# Shaping a minibinder against a Shewanella DUF4019 protein

The target is a DUF4019 domain-containing protein from Shewanella, possibly just one domain of it. The site spans a helical region, a sheet of strands and neighboring loops. The binder has 72 residues and meets this surface with its helices 2 and 4.

Target sequence: MTKNLIAALLVLLSPFAWSQQSTGSEPAKQWLTIIDTGAYAESWQKAGSLFKTQLSQQRWVETLQGIRAPLGEVISRSEFSAGNFSSLPGAPDGEYVVLQYQTRFQNKAASTEILTLSKKSGQWLTVGYFIK

Starting binder: EEYKFFKFLKKNPKFSFLYFLFYQYLMANKGLSEEEQEKELEEFEEDFEKYAEENGESPEDAFVFFLRYMAQ

Computed backbone of the complex, before any changes:
């Protein structure tokens, strides 16, 4: 029996394919696309309730127009960190993922985007986003 | 002595989303030296005081401050 067949079978049965879909990376990419197109009102509407109760849509749109829109188009974006948590300071207990991206914008060569999602009702929804 | 931003977080609801965002900021800075982390916090605190004096200290105001400060 070849070791390659066992390894291939383990990969096929691996939760990797399933857990990658449930780690938040795909919902995160979808939400960031909304941001990248400048649809800030939509990004708020599609965010999780934890985010919505802390910041009004109007203040969110106004803020992103000031901090995100001037950066221009995304030249490159690479996820370099993904951390799962069941508890975060100042937040209710739950399922969280914190994603970090190294991002180059047209008008800012080096930035980090930090995106947090919470899984509630079976969905990963954005509950935090900021740019450094 | 406690920073005013920490005092603000303590006076708001225990599970304030802003406390969560500030925690993410601290974690992102863990690669810096202790001196650099302290300097970053002092600058953050000074700017928060100026912003709050001009704009207010509601949880929403502090949230907007955080987003603007991080992006500069």
């Amino acid at each position: 029996m070849t070791k390659n067949l066992i390894a291939a079978l383990l990969v096929l049965l691996s939760p990797f394919a399933w857990s990658q879909q449930s780690t938040g990376s795909e919902p995160a990419k979808q939400w960031l696309t909304i941001i990248d197109t400048g649809a800030y009102a939509e990004s708020w509407q599609k965010a999780g309730s934890l985010f919505k109760t802390q910041l009004s849509q109007q203040r969110w749109v106004e803020t992103l127009q000031g901090i995100r829109a001037p950066l221009g188009e995304v030249i490159s974006r690479s996820e370099f960190s993904a951390g799962n948590f069941s508890s975060l300071p100042g937040a209710p207990d739950g399922e969280y993922v914190v994603l970090q991206y190294q991002t180059r914008f047209q008008n800012k060569a080096a930035s980090t985007e930090i995106l947090t999602l919470s899984k509630k009702s079976g969905q990963w929804l954005t509950v935090g986003y900021f740019i450094k | 002595e406690e920073y005013k931003f920490f005092k603000f977080l303590k006076k708001n609801p225990k599970f304030s989303f802003l406390y969560f965002l500030f925690y993410q900021y601290l974690m992102a800075n863990k690669g810096l030296s202790e001196e650099e982390q302290e300097k970053e916090l002092e600058e953050f605190e000074e700017d928060f005081e100026k912003y709050a004096e001009e704009n207010g200290e509601s949880p929403e105001d502090a949230f907007v401050f955080f987003l603007r400060y991080m992006a500069q």

Every structure and outcome here is a computed estimate, not a measurement. Swaps are always in the binder, and each variant is compared with the parent, the best design so far.

## Helix 4 and nearby positions

What happens with Glu60 to Leu, Leu67 to Tyr and Ala71 to Tyr? Glu60 forms a salt bridge with target Arg59 and hydrogen bonds with target Ser56. Leu67 rests on the target's Trp60, Thr63 and Phe130, and Ala71 bonds backbone to backbone with target Ile131.

Result: The variant ranks far worse, with no reliable placement on the target. Lost polar bonds or crowding by the tyrosines could be responsible.

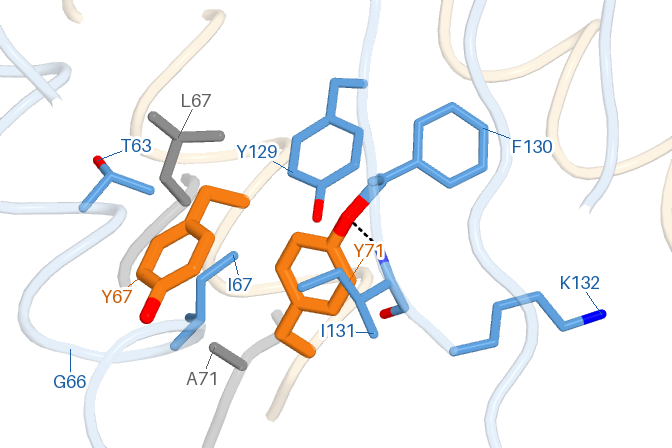
Leu67 to Tyr and Ala71 to Tyr near target Thr63, Ile67 and Phe130, with old side chains gray, new ones orange and target residues blue. Only one of the repeated predictions is pictured each time, with dashes for its possible hydrogen bonds; only those that persist from model to model count as bonds in the text.

Does Phe15 to Ala matter? This loop residue has no lasting contact with the target.

Result: The ranking is about the same, and the parent stays. Alanine makes no contact either, though binder Phe20 loses touch with target Ala91.

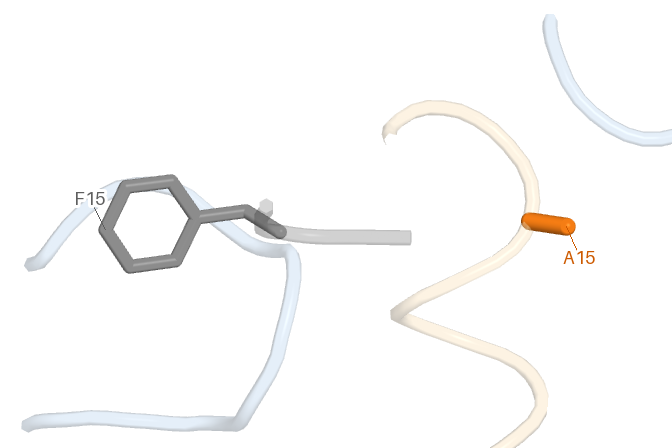
Phe15 to Ala, with the old binder laid onto the new pose and no target residue close enough to draw.

What about Asp61 to Asn, on helix 4? The aspartate forms a salt bridge with target Arg59.

Result: This variant ranks better and becomes the parent. Asn61 hydrogen bonds to the same arginine. With binder Glu60 already supplying a negative charge, a neutral partner may suffice.

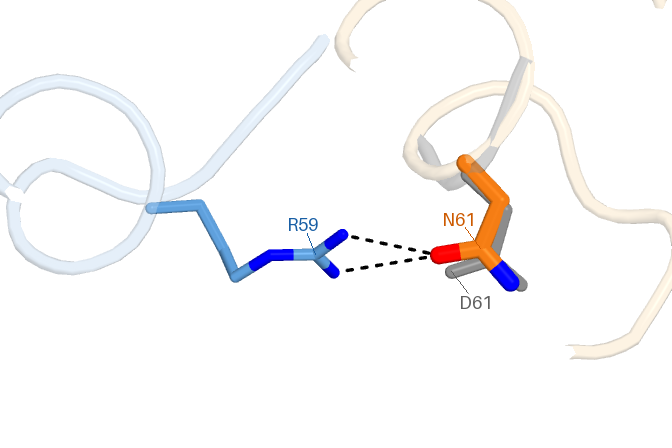
Asp61 to Asn beside target Arg59.

How do Tyr25 to Asp and Glu60 to Trp fare? Tyr25, on helix 2, lies against target Phe130 and Lys132, while Glu60 bonds to target Ser56 and Arg59.

Result: They rank far worse, and no dependable pose emerges. Aspartate offers little packing surface and tryptophan cannot form a salt bridge, so either may be costly.

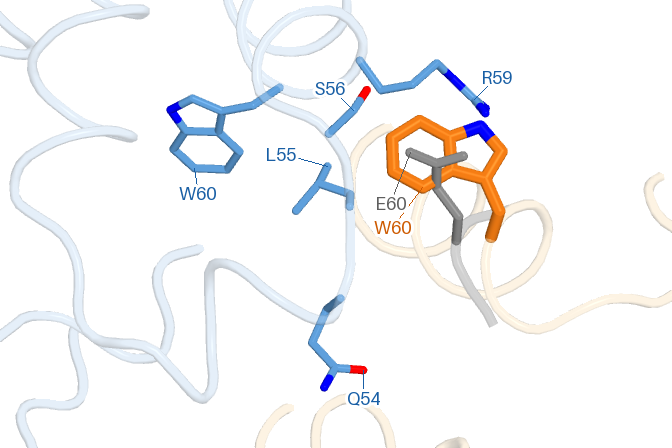
Glu60 to Trp, laid onto the parent's pose near target Leu55, Ser56 and Arg59.

## Along the two contact helices

What follows from Phe17 to Tyr, Glu42 to Thr and Pro59 to Lys? Phe17 sits against target Leu50 and Gln54, Glu42 on helix 3 has no regular target partner, and Pro59 grazes target Gln54.

Result: The variant ranks better, and all three swaps carry forward. Tyr17 keeps its packing and hydrogen bonds to the backbone of target Val127. Lys59 bonds to the backbone of target Thr53, while Thr42 stays out of contact. The new bonds plausibly help, though this variant cannot apportion the credit.

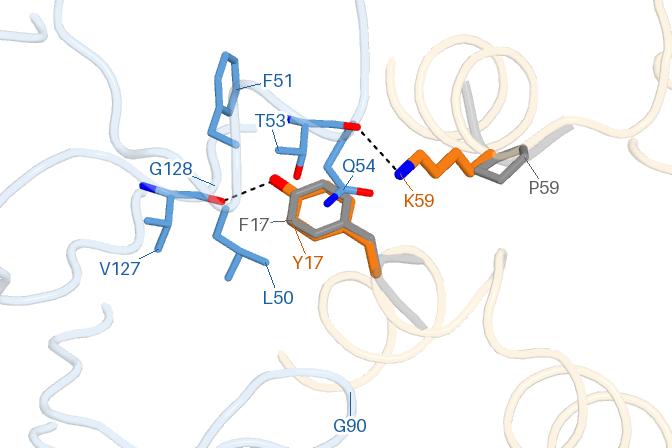
Phe17 to Tyr and Pro59 to Lys near target Leu50, Thr53, Gln54 and Val127.

And Tyr23 to Gln with Gln24 to Leu? Tyr23 leans on target Leu88 and Pro89. Gln24 touches target Val98 and hydrogen bonds to target Thr116.

Result: The pair ranks better, giving a new parent. Gln23 retains the contact with target Pro89, and Leu24 nestles against target Val98 and Phe130. A nonpolar side chain may suit this greasy patch better than an amide, although the swaps are not tested separately.

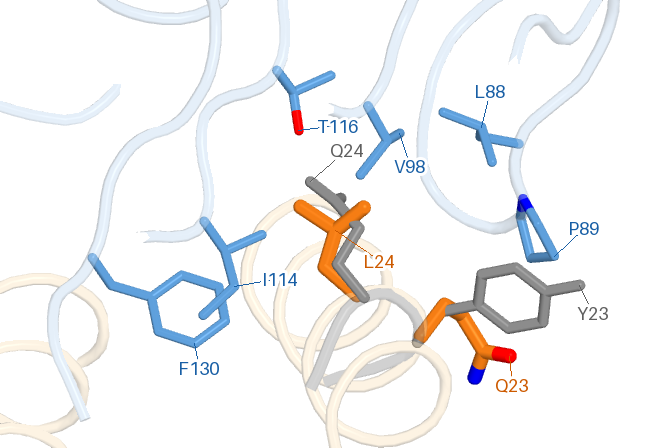
Gln24 to Leu and Tyr23 to Gln near target Pro89, Val98, Thr116 and Phe130.

Does Met27 to Ile make a difference? The methionine covers target Phe85 and Val98.

Result: The variant ranks level with the parent and is not kept. Isoleucine reaches the same residues, suggesting that either hydrophobic shape serves.

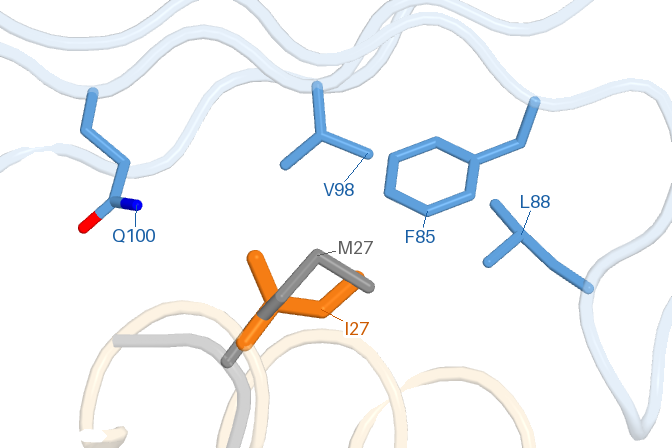
Met27 to Ile beside target Phe85 and Val98.

What comes of Ser16 to Thr, Phe63 to Ile and Arg68 to Lys? Ser16 brushes target Gly90, Phe63 lies on target Phe51, Gln54 and Leu55, and Arg68 skims target Thr63 and Ile67.

Result: The ranking hardly moves, so the parent remains. Thr16 and Lys68 settle against target Gly90 and Ile67 respectively, while Ile63 loses target Phe51. Small gains and losses may cancel.

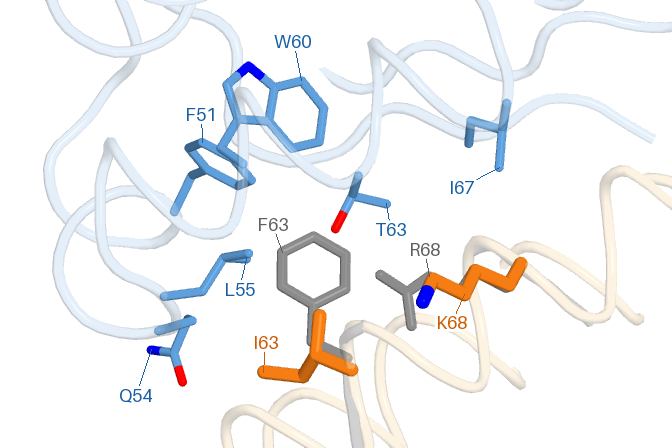
Phe63 to Ile and Arg68 to Lys near target Phe51, Leu55 and Ile67.

## The target's loop and neighboring surfaces

How does the interface take Tyr19 to Phe, Phe20 to Met and Ala71 to Leu? Tyr19 touches target Pro89, and Phe20 fits against target Leu88, Gly90, Ala91 and Thr116. Ala71 makes backbone hydrogen bonds with target Lys108 and Ile131.

Result: This combination ranks far worse. Phe19 leaves the target, Met20 touches only target Ala91 and Tyr96, and Leu71 packs without the backbone bonds. Any of these losses could contribute.

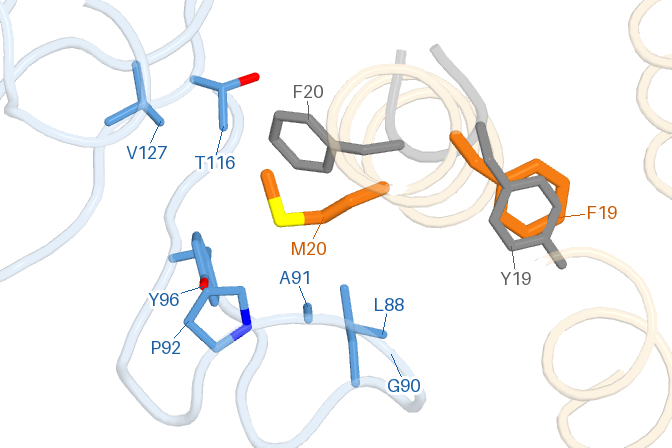
Phe20 to Met and Tyr19 to Phe near target Leu88, Gly90, Ala91 and Tyr96.

What if the swaps are Phe20 to Leu, Glu60 to Met and Phe63 to Trp? The old residues meet, respectively, the target's loop around Gly90, its Ser56 and Arg59, and its Phe51, Gln54 and Leu55.

Result: The variant ranks far worse, and the binder shifts. Leu20 keeps only target Ala91, Met60 touches target Arg59 without polar bonds, and Trp63 loses target Gln54. Weaker anchoring on both helices is a likely cause.

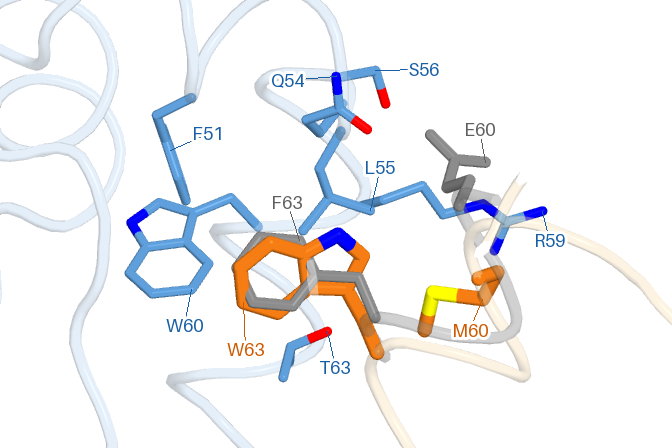
Phe63 to Trp and Glu60 to Met near target Phe51, Leu55, Ser56 and Arg59.

What does Leu21 to Gly do? This helix 2 leucine makes only glancing contact with target Phe130.

Result: Far worse is how it ranks. Glycine touches nothing on the target, the pose moves, and binder Tyr17 loses its bond to target Val127. Since glycine destabilizes helices and leaves gaps, leucine may chiefly support the binder's own shape.

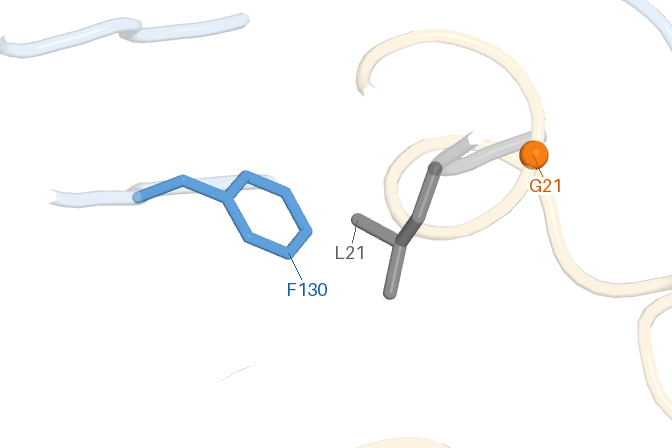
Leu21 to Gly beside target Phe130.

Is Phe8 to Leu felt at the interface? Phe8, on helix 1, has no stable target contact.

Result: It ranks much like the parent and is set aside. Leucine also stays clear of the target and presumably fills a similar role in the fold.

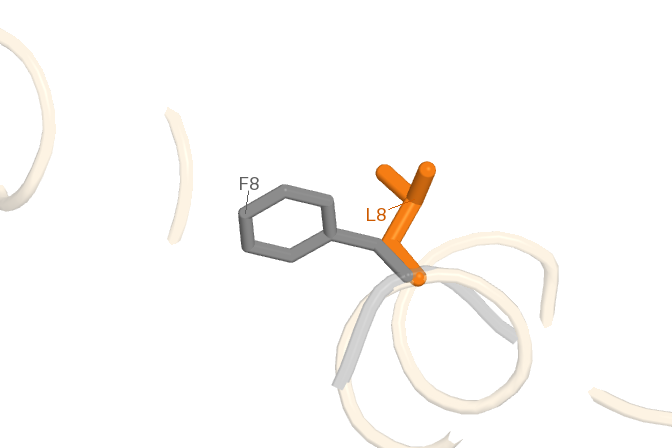
Phe8 to Leu, with the old binder laid onto the new pose and no target residue near enough to show.

## Contacts with the target's helices and sheet

How does Lys59 to Met fare? The lysine hydrogen bonds to the backbone of target Thr53.

Result: This single swap ranks far worse. Methionine merely grazes target Gln54, and binder Phe20 and Leu24 lose some packing. Its side chain is similarly long but cannot donate a hydrogen bond, which suggests that lysine's charged tip matters.

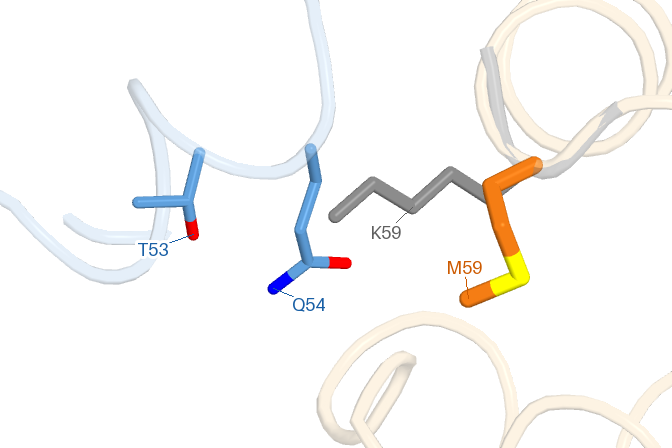
Lys59 to Met near target Thr53 and Gln54.

What about Phe20 to Ile, Val64 to Leu and Leu67 to Ala? Phe20 spans the target's loop and Thr116, Val64 touches target Arg59, and Leu67 meets target Trp60, Thr63 and Phe130.

Result: Together they rank far worse, with a displaced pose. Ile20 retains only target Ala91, Leu64 loses contact, and Ala67 scarcely reaches target Phe130. The smaller side chains at 20 and 67 probably leave space unfilled.

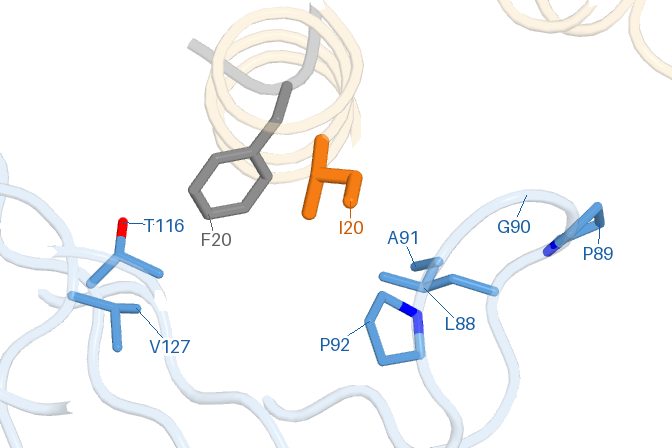
Phe20 to Ile near target Leu88, Gly90, Ala91 and Thr116.

What does an added hydroxyl do in Phe66 to Tyr? The phenylalanine rests against target Phe130.

Result: The variant ranks far worse. Tyr66 keeps that contact, but binder Tyr19, Phe20 and Leu24 each lose packing. The local contact does not explain the drop, though a poorly accommodated hydroxyl might disturb helix 2.

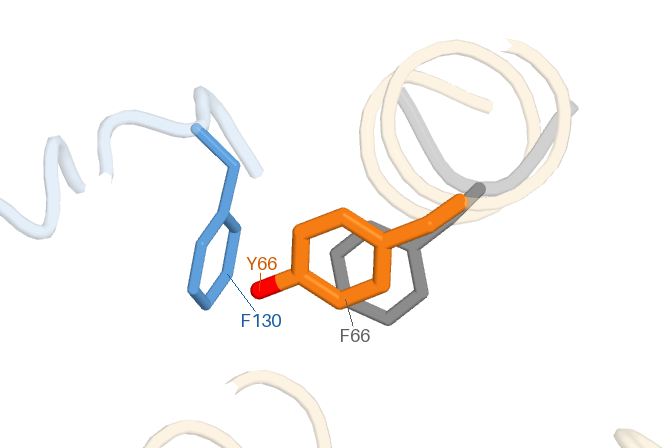
Phe66 to Tyr beside target Phe130.

How about Leu24 to Ala, Lys59 to His and Met70 to Arg? Leu24 and Met70 both touch target Phe130, Leu24 also meets target Val98, and Lys59 bonds to target Thr53.

Result: These swaps rank far worse, leaving the binder's position uncertain. Less hydrophobic cover, a shorter reach at 59 and a new charge near target Phe130 are all possible causes.

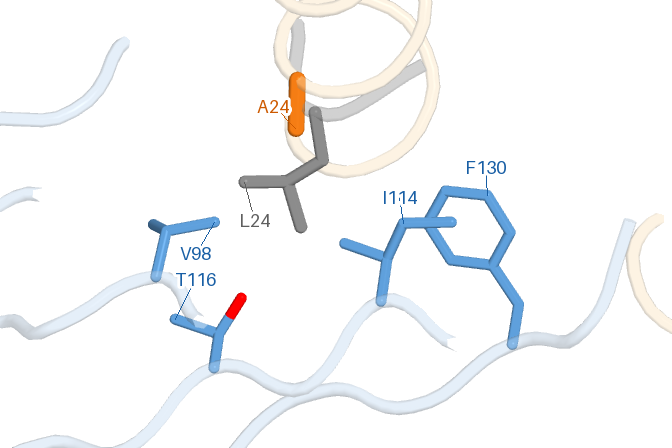
Leu24 to Ala, laid onto the parent's pose near target Val98, Thr116 and Phe130.

## What this target wants

The best design carries Phe17 to Tyr, Tyr23 to Gln, Gln24 to Leu, Glu42 to Thr, Pro59 to Lys and Asp61 to Asn. It ranks far better than the start, with a confidently predicted interface.

Final binder: EEYKFFKFLKKNPKFSYLYFLFQLYLMANKGLSEEEQEKELTEFEEDFEKYAEENGESKENAFVFFLRYMAQ

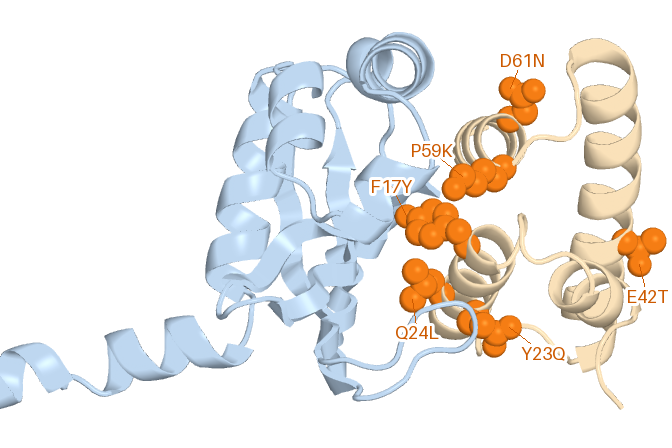
The final complex, with the target pale blue, the binder pale orange and side chains that differ from the start as orange spheres.

The predictions favor hydrophobic cover over the target's sheet, with binder Leu24, Phe66, Leu67 and Met70 around target Phe130, and Met or Ile at 27. They favor an aromatic Phe20 against the target's loop, although its replacements all come with other swaps.

Around this core, the preferred binder residues are hydrogen bonders: Tyr17 to target Val127, Lys59 to target Thr53, and Glu60 with neutral Asn61 to target Arg59. A small Ala71 appears to let the backbones pair.

The clearest things to avoid are glycine at 21, methionine at 59 and tyrosine at 66, each predicted to be harmful on its own. Combined swaps also argue, less directly, against replacing Glu60, enlarging Ala71 or shrinking the hydrophobic side chains at 20, 24 and 67.